An aspartate on one of the target's helices, a turn away from a histidine, is the most distinctive residue of this site: a negative charge beside a patch of alanine, leucine and isoleucine. The target is a transcriptional regulator, possibly just one domain of it, and the binder is a nanobody. All the structures, and every rise, fall or tie in binding, are computed rather than measured.

Target: MILLVQYVATIIQVRHYKKYVDKIVSHYKGKEGYFLYSGMNRRKFSSGAMAMIVVNKDYVIEDCYILKGISVFSKFKKYEKYIGHHVAKILDDHHEFTENAAGKKRQIPSLLAALSMAAENAIVSISKKKLSI

Starting nanobody: QVQLVESGGGLVQAGGTLKLSCAASGSITSILYEAWYRQAPGKQRELVASIINEDYTSYADSVKGRFTISKDNAENTLYLRMNSLKPEDTAVYYCKALVLEGDQTYHYWGQGTQVTVSS

A model of the two together, with the target as the first chain:
Amino acid sequence: MILLVQYVATIIQVRHYKKYVDKIVSHYKGKEGYFLYSGMNRRKFSSGAMAMIVVNKDYVIEDCYILKGISVFSKFKKYEKYIGHHVAKILDDHHEFTENAAGKKRQIPSLLAALSMAAENAIVSISKKKLSI
Amino acid sequence: QVQLVESGGGLVQAGGTLKLSCAASGSITSILYEAWYRQAPGKQRELVASIINEDYTSYADSVKGRFTISKDNAENTLYLRMNSLKPEDTAVYYCKALVLEGDQTYHYWGQGTQVTVSS
């Protein structure tokens, strides 16, 4: 019973994620030089987060969407904080938080963790282009 | 396995200049992100400057216009040129890197170098 419920919930979450990805992609249809990266940080009681960033060819964030609380009822919202910044700004904030929190035994916010995963995925993509010249 | 080793710290009078270096060695496919942090006595470690490739840089407000971050990709060496040093710049300076090793990413810290600015 518990495994079946968890499996069904996972399927619903994947479908919700895919619907929203398709929505973002359709908004950028016909536009060149934009790339989508995503990240997720799962926590108990649906307290995790997801993030999606749209970056241009210089890895400046054109758009950012977040989901707080990973559940079937949560909806993505536009997130203004990082728009206009290089993806590195997210990593700067993440690393600064983890260093300042280490002695206080506080977890990094799930949203910042999800955003950081998206930013790292973007930077790895830059590195792969550089290596494949 | 990657090691980061800082050098170039020391004692300098206010208004002086220092250049810090951070040499990276080991199994490196590429270095994705690099930064300088500092920690003054009794304070939290703070971000000073960060760099991705040779073109993108970011600085803390307290050091803008005085400090310059740069790197030499051929030597896997990160630099911090510190001009117009003030006593409040006194801290242990650490380098940090996000490194791609094969197809995995890893975070590394150096052990730090002391910078002391006297009046």

Numbering runs sequentially along each chain, not by an antibody scheme. The aspartate is the target's D92, and the histidine is H95. Replacements are always in the binder, and each mutant is built on and compared with the best design so far.

## Mutant 1: S50K, I52Y, H107S

In CDR2, S50 hydrogen-bonds to the target's D92 and I52 rests against A88 and I123; in CDR3, H107 touches the target's H95. Computed binding goes down. No reliable pose emerges, so crowding by the two larger CDR2 side chains is only a guess.

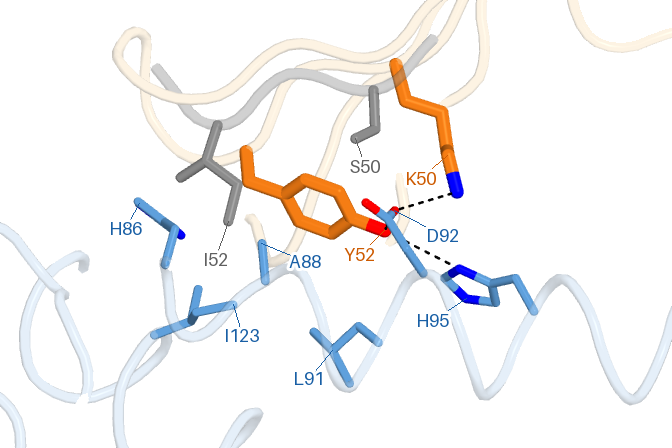
I52Y and S50K near target A88, D92 and I123, with old side chains in gray, new ones in orange and target residues in blue. Throughout, dashed lines are the polar contacts of just the one model drawn; the description keeps to bonds found in a majority of the models.

## Mutant 2: D55T, L98F, H107Y

D55 in CDR2 has no steady partner, while in CDR3, L98 lies against the target's E120 and H107 against H95. Computed binding goes up sharply, and all three replacements carry forward.

T55 hydrogen-bonds to the target's H86, F98 adds contact with V124, and Y107 both packs against and hydrogen-bonds to H95 and E120. The binder's Y56 also gains a hydrogen bond to D92. The larger rings probably fill the interface more fully, though the credit belongs to the set.

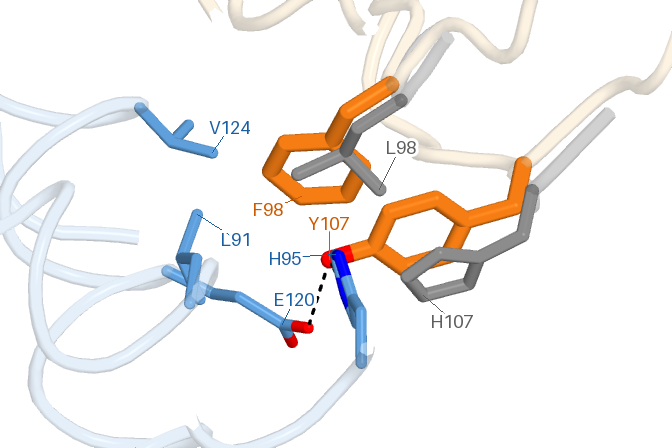
H107Y and L98F beside target H95, E120 and V124.

## Mutant 3: Y107Q

Y107 spans the target's H95 and E120. The calculation strongly disfavors glutamine here. Q107 still touches H95 but loses E120 and both hydrogen bonds. Polarity alone seems insufficient without a rigid ring holding the polar group between the two partners.

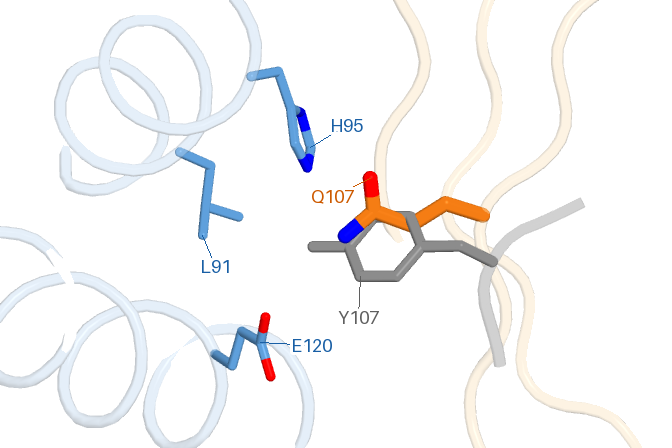
Y107Q with target L91, H95 and E120.

## Mutant 4: Y33D

Y33 in CDR1 lies against the target's L91 and H95 and hydrogen-bonds to D92. Computed binding goes down steeply, and the binder cannot be placed with confidence. Aspartate presumably gives up the ring's packing while bringing a like charge close to D92.

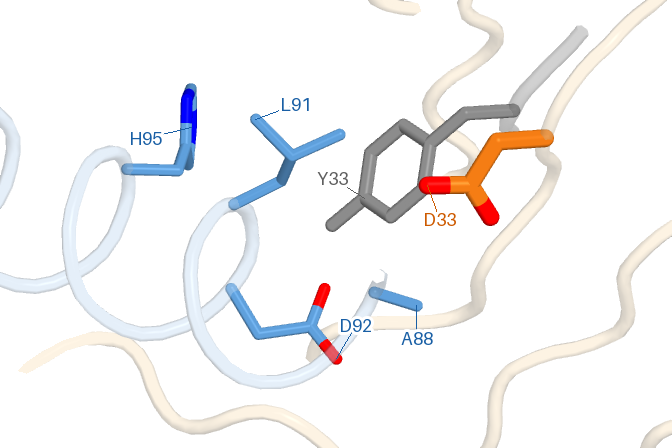
Y33D near target L91, D92 and H95.

## Mutant 5: Y33W, F98H

Y33 contacts the target's L91, D92 and H95, and F98 covers E120 and V124. The pair is heavily disfavored by the calculation.

W33 keeps a hydrogen bond to D92 but leaves L91, and H98 leaves V124. The binder's S30, T55 and Y56 lose hydrogen bonds too. Each replacement gives up a nonpolar contact, so either could be responsible.

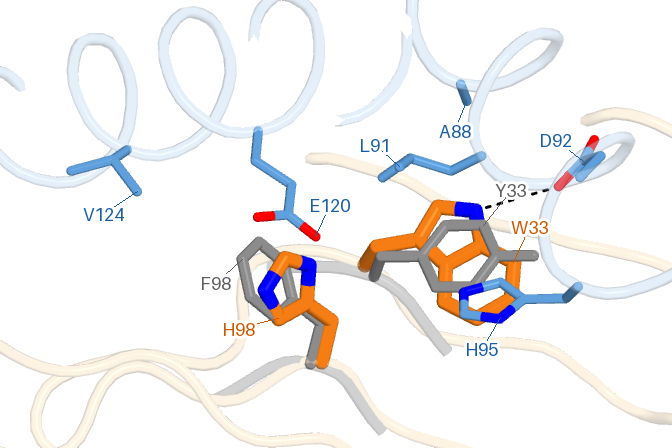
Y33W and F98H with target L91, D92, H95, E120 and V124.

## Mutant 6: Y107R

The tyrosine being replaced packs against and hydrogen-bonds to the target's H95 and E120. With arginine, computed binding goes down a long way, and no dependable pose is found. A salt bridge to E120 looks plausible on paper, but as with glutamine, a flexible chain apparently cannot substitute for the ring.

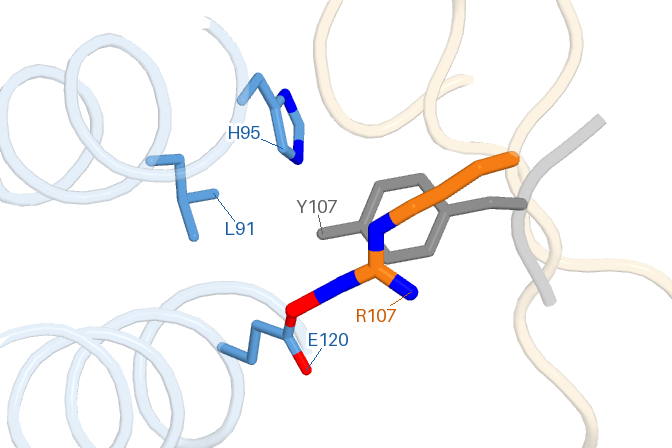
Y107R near target H95 and E120.

## Mutant 7: L32Y, Y56F

L32 in CDR1 sits on the target's I123 and V124. Y56 in CDR2 touches H86, A88 and D92, hydrogen-bonding to the aspartate. The calculation disfavors this mutant by a wide margin.

Y32 keeps its contacts and adds S127, but the binder's S30 loses its hydrogen bond to that serine. F56, lacking the hydroxyl, retains only H86. The missing hydroxyl and the extra bulk at 32 are both reasonable suspects.

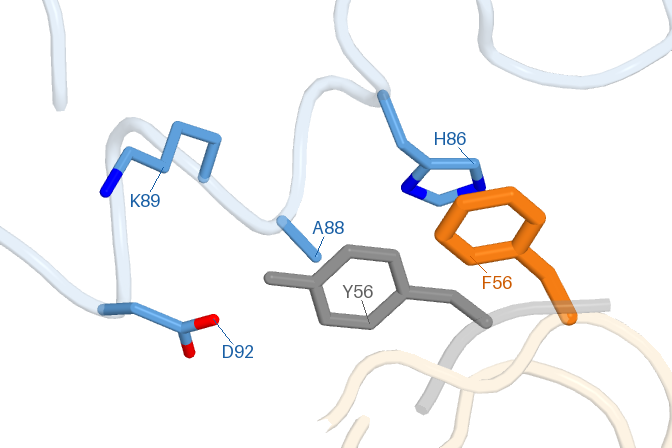
Y56F with target H86, A88 and D92.

## Mutant 8: S30L

S30 in CDR1 hydrogen-bonds to the target's S127. Computed binding goes up, and leucine is kept.

L30 packs against S127 and reaches L131, one helical turn further on. Covering that nonpolar side chain probably outweighs losing the hydrogen bond, along with a salt bridge between the binder's D103 and the target's K128.

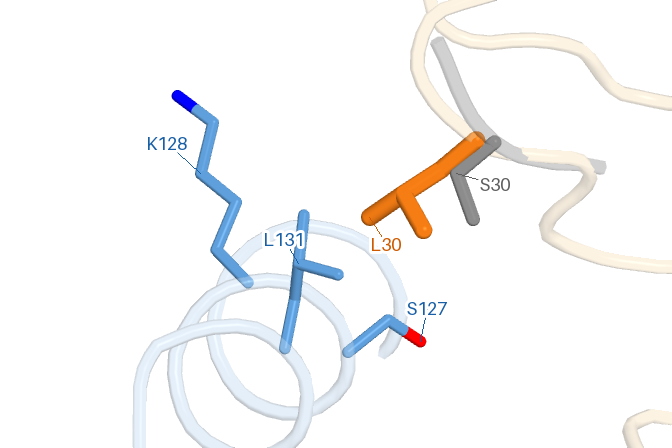
S30L beside target S127, K128 and L131.

## Mutant 9: Y33R

Y33 now touches the target's A88, L91 and H95, and still hydrogen-bonds to D92. Arginine is strongly disfavored by the calculation.

R33 forms a salt bridge with D92 and keeps L91, but lets go of A88 and H95. The binder's S50 also loses its hydrogen bond to D92, and Y107 its bond to H95. One charge pair seems poor payment for disturbing this network.

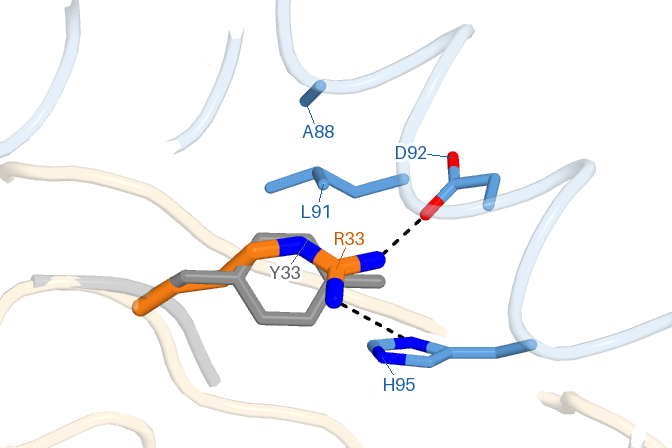
Y33R with target A88, L91, D92 and H95.

## Mutant 10: Y56T

Y56 rests on the target's H86 and A88. Computed binding goes down substantially. T56 touches only H86, and the salt bridge from the binder's R45 to the target's E99 disappears. Threonine has a hydroxyl too, but is probably too short to cover the same surface.

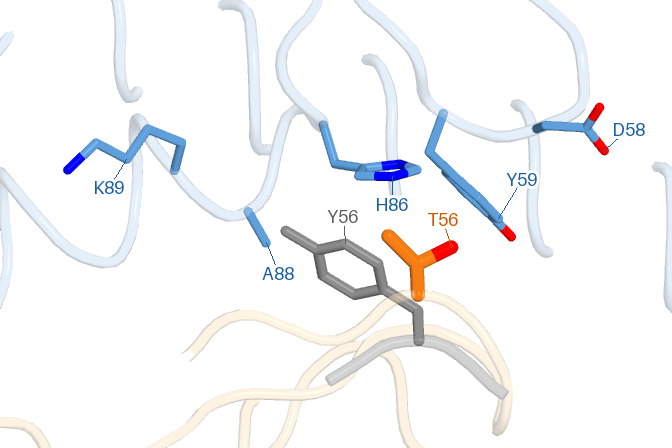
Y56T near target H86, A88 and K89.

## Mutant 11: Y33D, S50L

Y33 and S50 both hydrogen-bond to the target's D92, and Y33 also packs against A88, L91 and H95. The calculation comes down hard against this pair and yields no trustworthy pose. D92 presumably loses two donors and gains an acidic neighbor. Since Y33D is very damaging alone, little can be said about S50L.

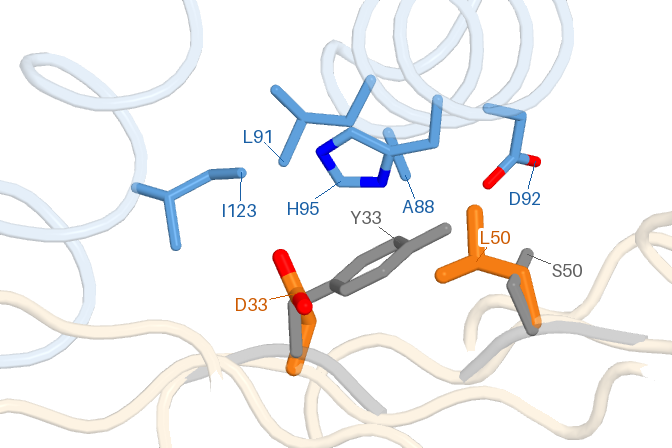
Y33D and S50L near target L91, D92 and H95, with the mutant laid onto the earlier design's pose.

## Mutant 12: Y33E, Y56W

Y33 contacts the target's A88, L91, D92 and H95, while Y56 lies on H86 and A88. Computed binding goes down severely, leaving the pose uncertain. Glutamate may be repelled by D92, as suspected for aspartate, and the tryptophan's share cannot be separated out.

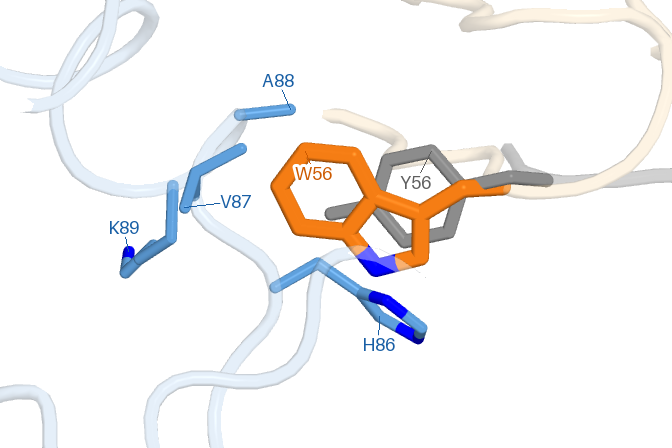
Y56W near target H86, A88 and K89, with the mutant laid onto the earlier design's pose.

## Mutant 13: Y33K

Here the tyrosine that touches the target's A88, L91, D92 and H95 becomes a lysine. Computed binding goes down by a large amount.

K33 forms a salt bridge with D92 and keeps A88 and L91, but loses H95, and the binder's Y107 loses its hydrogen bond to that histidine. With both charge signs disfavored, position 33 appears to need tyrosine's combination of flat packing and a hydrogen bond.

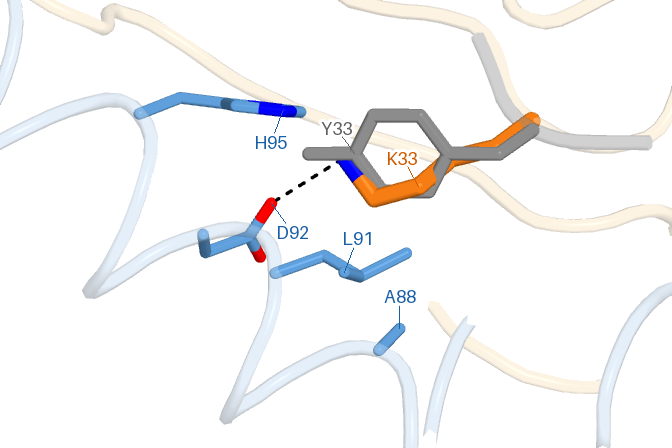
Y33K with target A88, L91, D92 and H95.

## Mutant 14: I52A, Q104R

I52 packs against the target's A88 and I123, whereas Q104 in CDR3 has no steady contact. This pair is favored by the calculation, and both replacements carry forward.

A52 only grazes the target, and R104 finds no lasting partner. The gains are nearby: the binder's N53 packs on Y59 and hydrogen-bonds to H86, and Y56 reaches K89. A smaller residue may let CDR2 settle closer, although a longer-range effect of the arginine cannot be excluded.

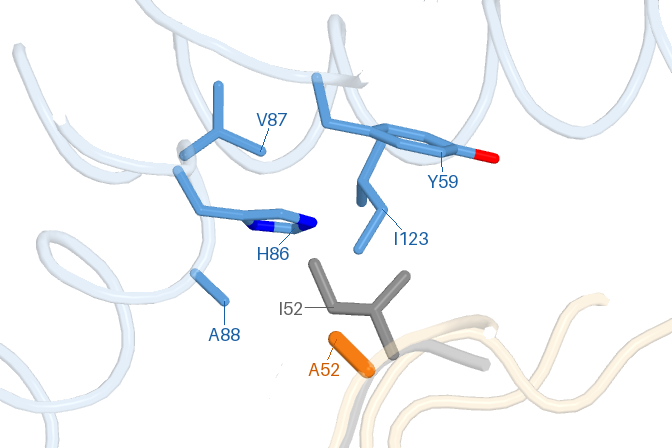
I52A near target Y59, H86, A88 and I123.

## Mutant 15: A52F

A52 makes only glancing contact with the target's H86, A88 and I123. Computed binding goes down with phenylalanine.

F52 packs against all three, plus Y59, but the binder's L30 comes off L131 and L32 comes off V124. The ring probably acts as a wedge, gaining local contact at the expense of CDR1.

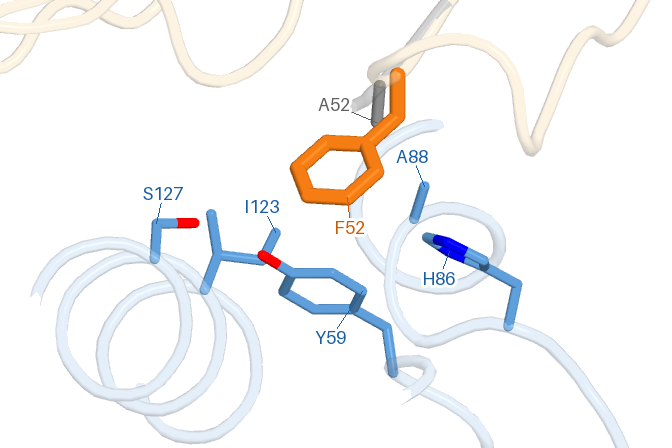
A52F with target Y59, H86, A88 and I123.

## Mutant 16: L30N, T55L, F98Y

L30 covers the target's S127 and L131, T55 brushes H86, and F98 sits on E120, I123 and V124. The calculation strongly disfavors the trio.

The binder shifts to a different pose, where N30 and L55 have no steady contacts and Y98 touches L91. Adding polarity at two positions that cover nonpolar surface is a likely cause, but no single replacement can be blamed.

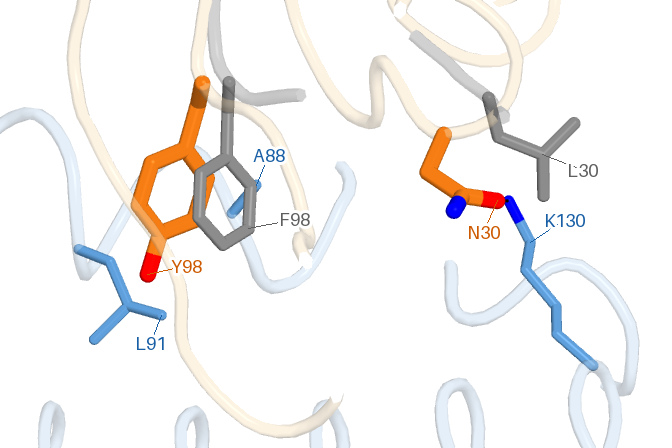
F98Y and L30N with target A88, L91 and K130, the old binder laid onto the new pose.

## Mutant 17: T55Y

T55 just skims the target's H86. Computed binding stays about the same, so threonine remains. Y55 makes no steady contact, which suggests that this position contributes little at this stage and has room to spare.

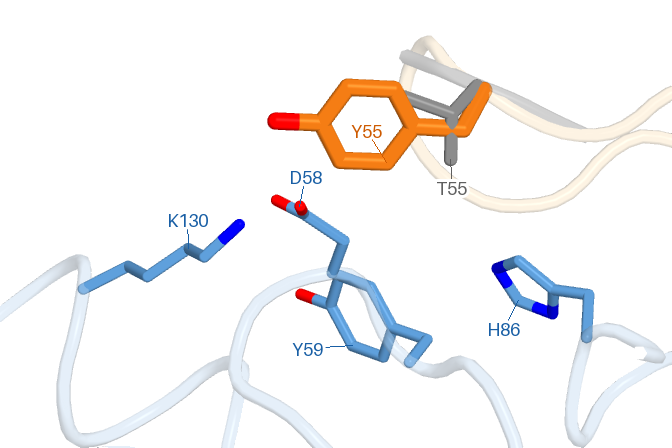
T55Y near target D58, Y59 and H86.

## Mutant 18: Y56L, F98Y

Y56 lies along the target's H86, A88, K89 and D92, hydrogen-bonding to D92, while F98 covers E120, I123 and V124. Computed binding goes down.

Again the pose changes. L56 moves to V60, H85 and H86, while Y98 hydrogen-bonds to D92 and the backbone of L91. Both mutants containing F98Y change pose, hinting that the hydroxyl fits poorly at the original spot, though it is never tested alone.

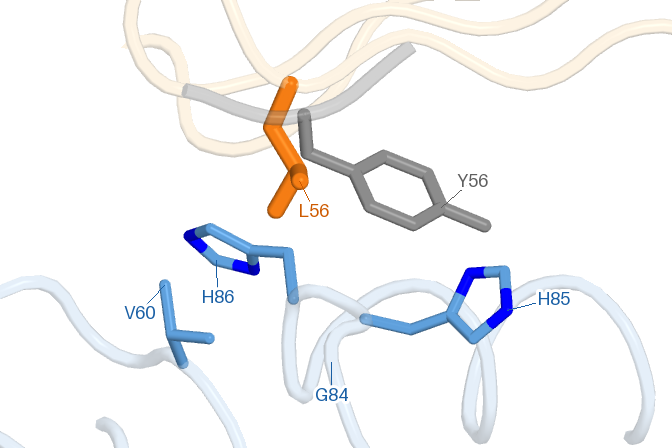
Y56L near target V60, H85 and H86, with the old binder laid onto the new pose.

## What the predictions favor

The best design overall is mutant 14, carrying S30L, I52A, D55T, L98F, Q104R and H107Y. Its computed binding is far above that of the starting nanobody, and its interface is predicted with confidence.

Final nanobody: QVQLVESGGGLVQAGGTLKLSCAASGSITLILYEAWYRQAPGKQRELVASIANETYTSYADSVKGRFTISKDNAENTLYLRMNSLKPEDTAVYYCKAFVLEGDRTYYYWGQGTQVTVSS

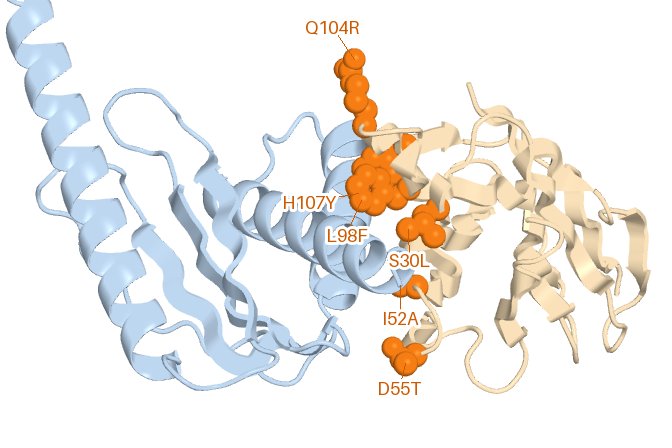
The whole final complex, with the target in pale blue, the binder in pale orange and side chains that differ from the start as orange spheres.

The predictions favor three binder tyrosines around the target's D92 and H95. Y33 packs on A88, L91 and H95 while hydrogen-bonding to D92, Y56 lies along H86 to D92, and Y107 links H95 with E120. Each loses heavily in the single replacements tried. The binder's S50 gives D92 another neutral partner.

Along the target helix bearing I123, V124 and L131, the calculation prefers nonpolar side chains: L30, L32 and F98, with the clearest evidence for L30. A small residue at 52 is favored over a ring, apparently letting both CDR1 and CDR2 sit against the target. The framework's R45 pairs with the target's E99, though it is never varied, and position 55 looks tolerant.

For predicted binding, avoid a charge of either sign at 33, flexible polar chains at 107, a short side chain at 56, bulk at 52 and, more tentatively, polar rings at 98. Even beside the acidic D92 and E120, the calculation favors tyrosine over the positive charges tried.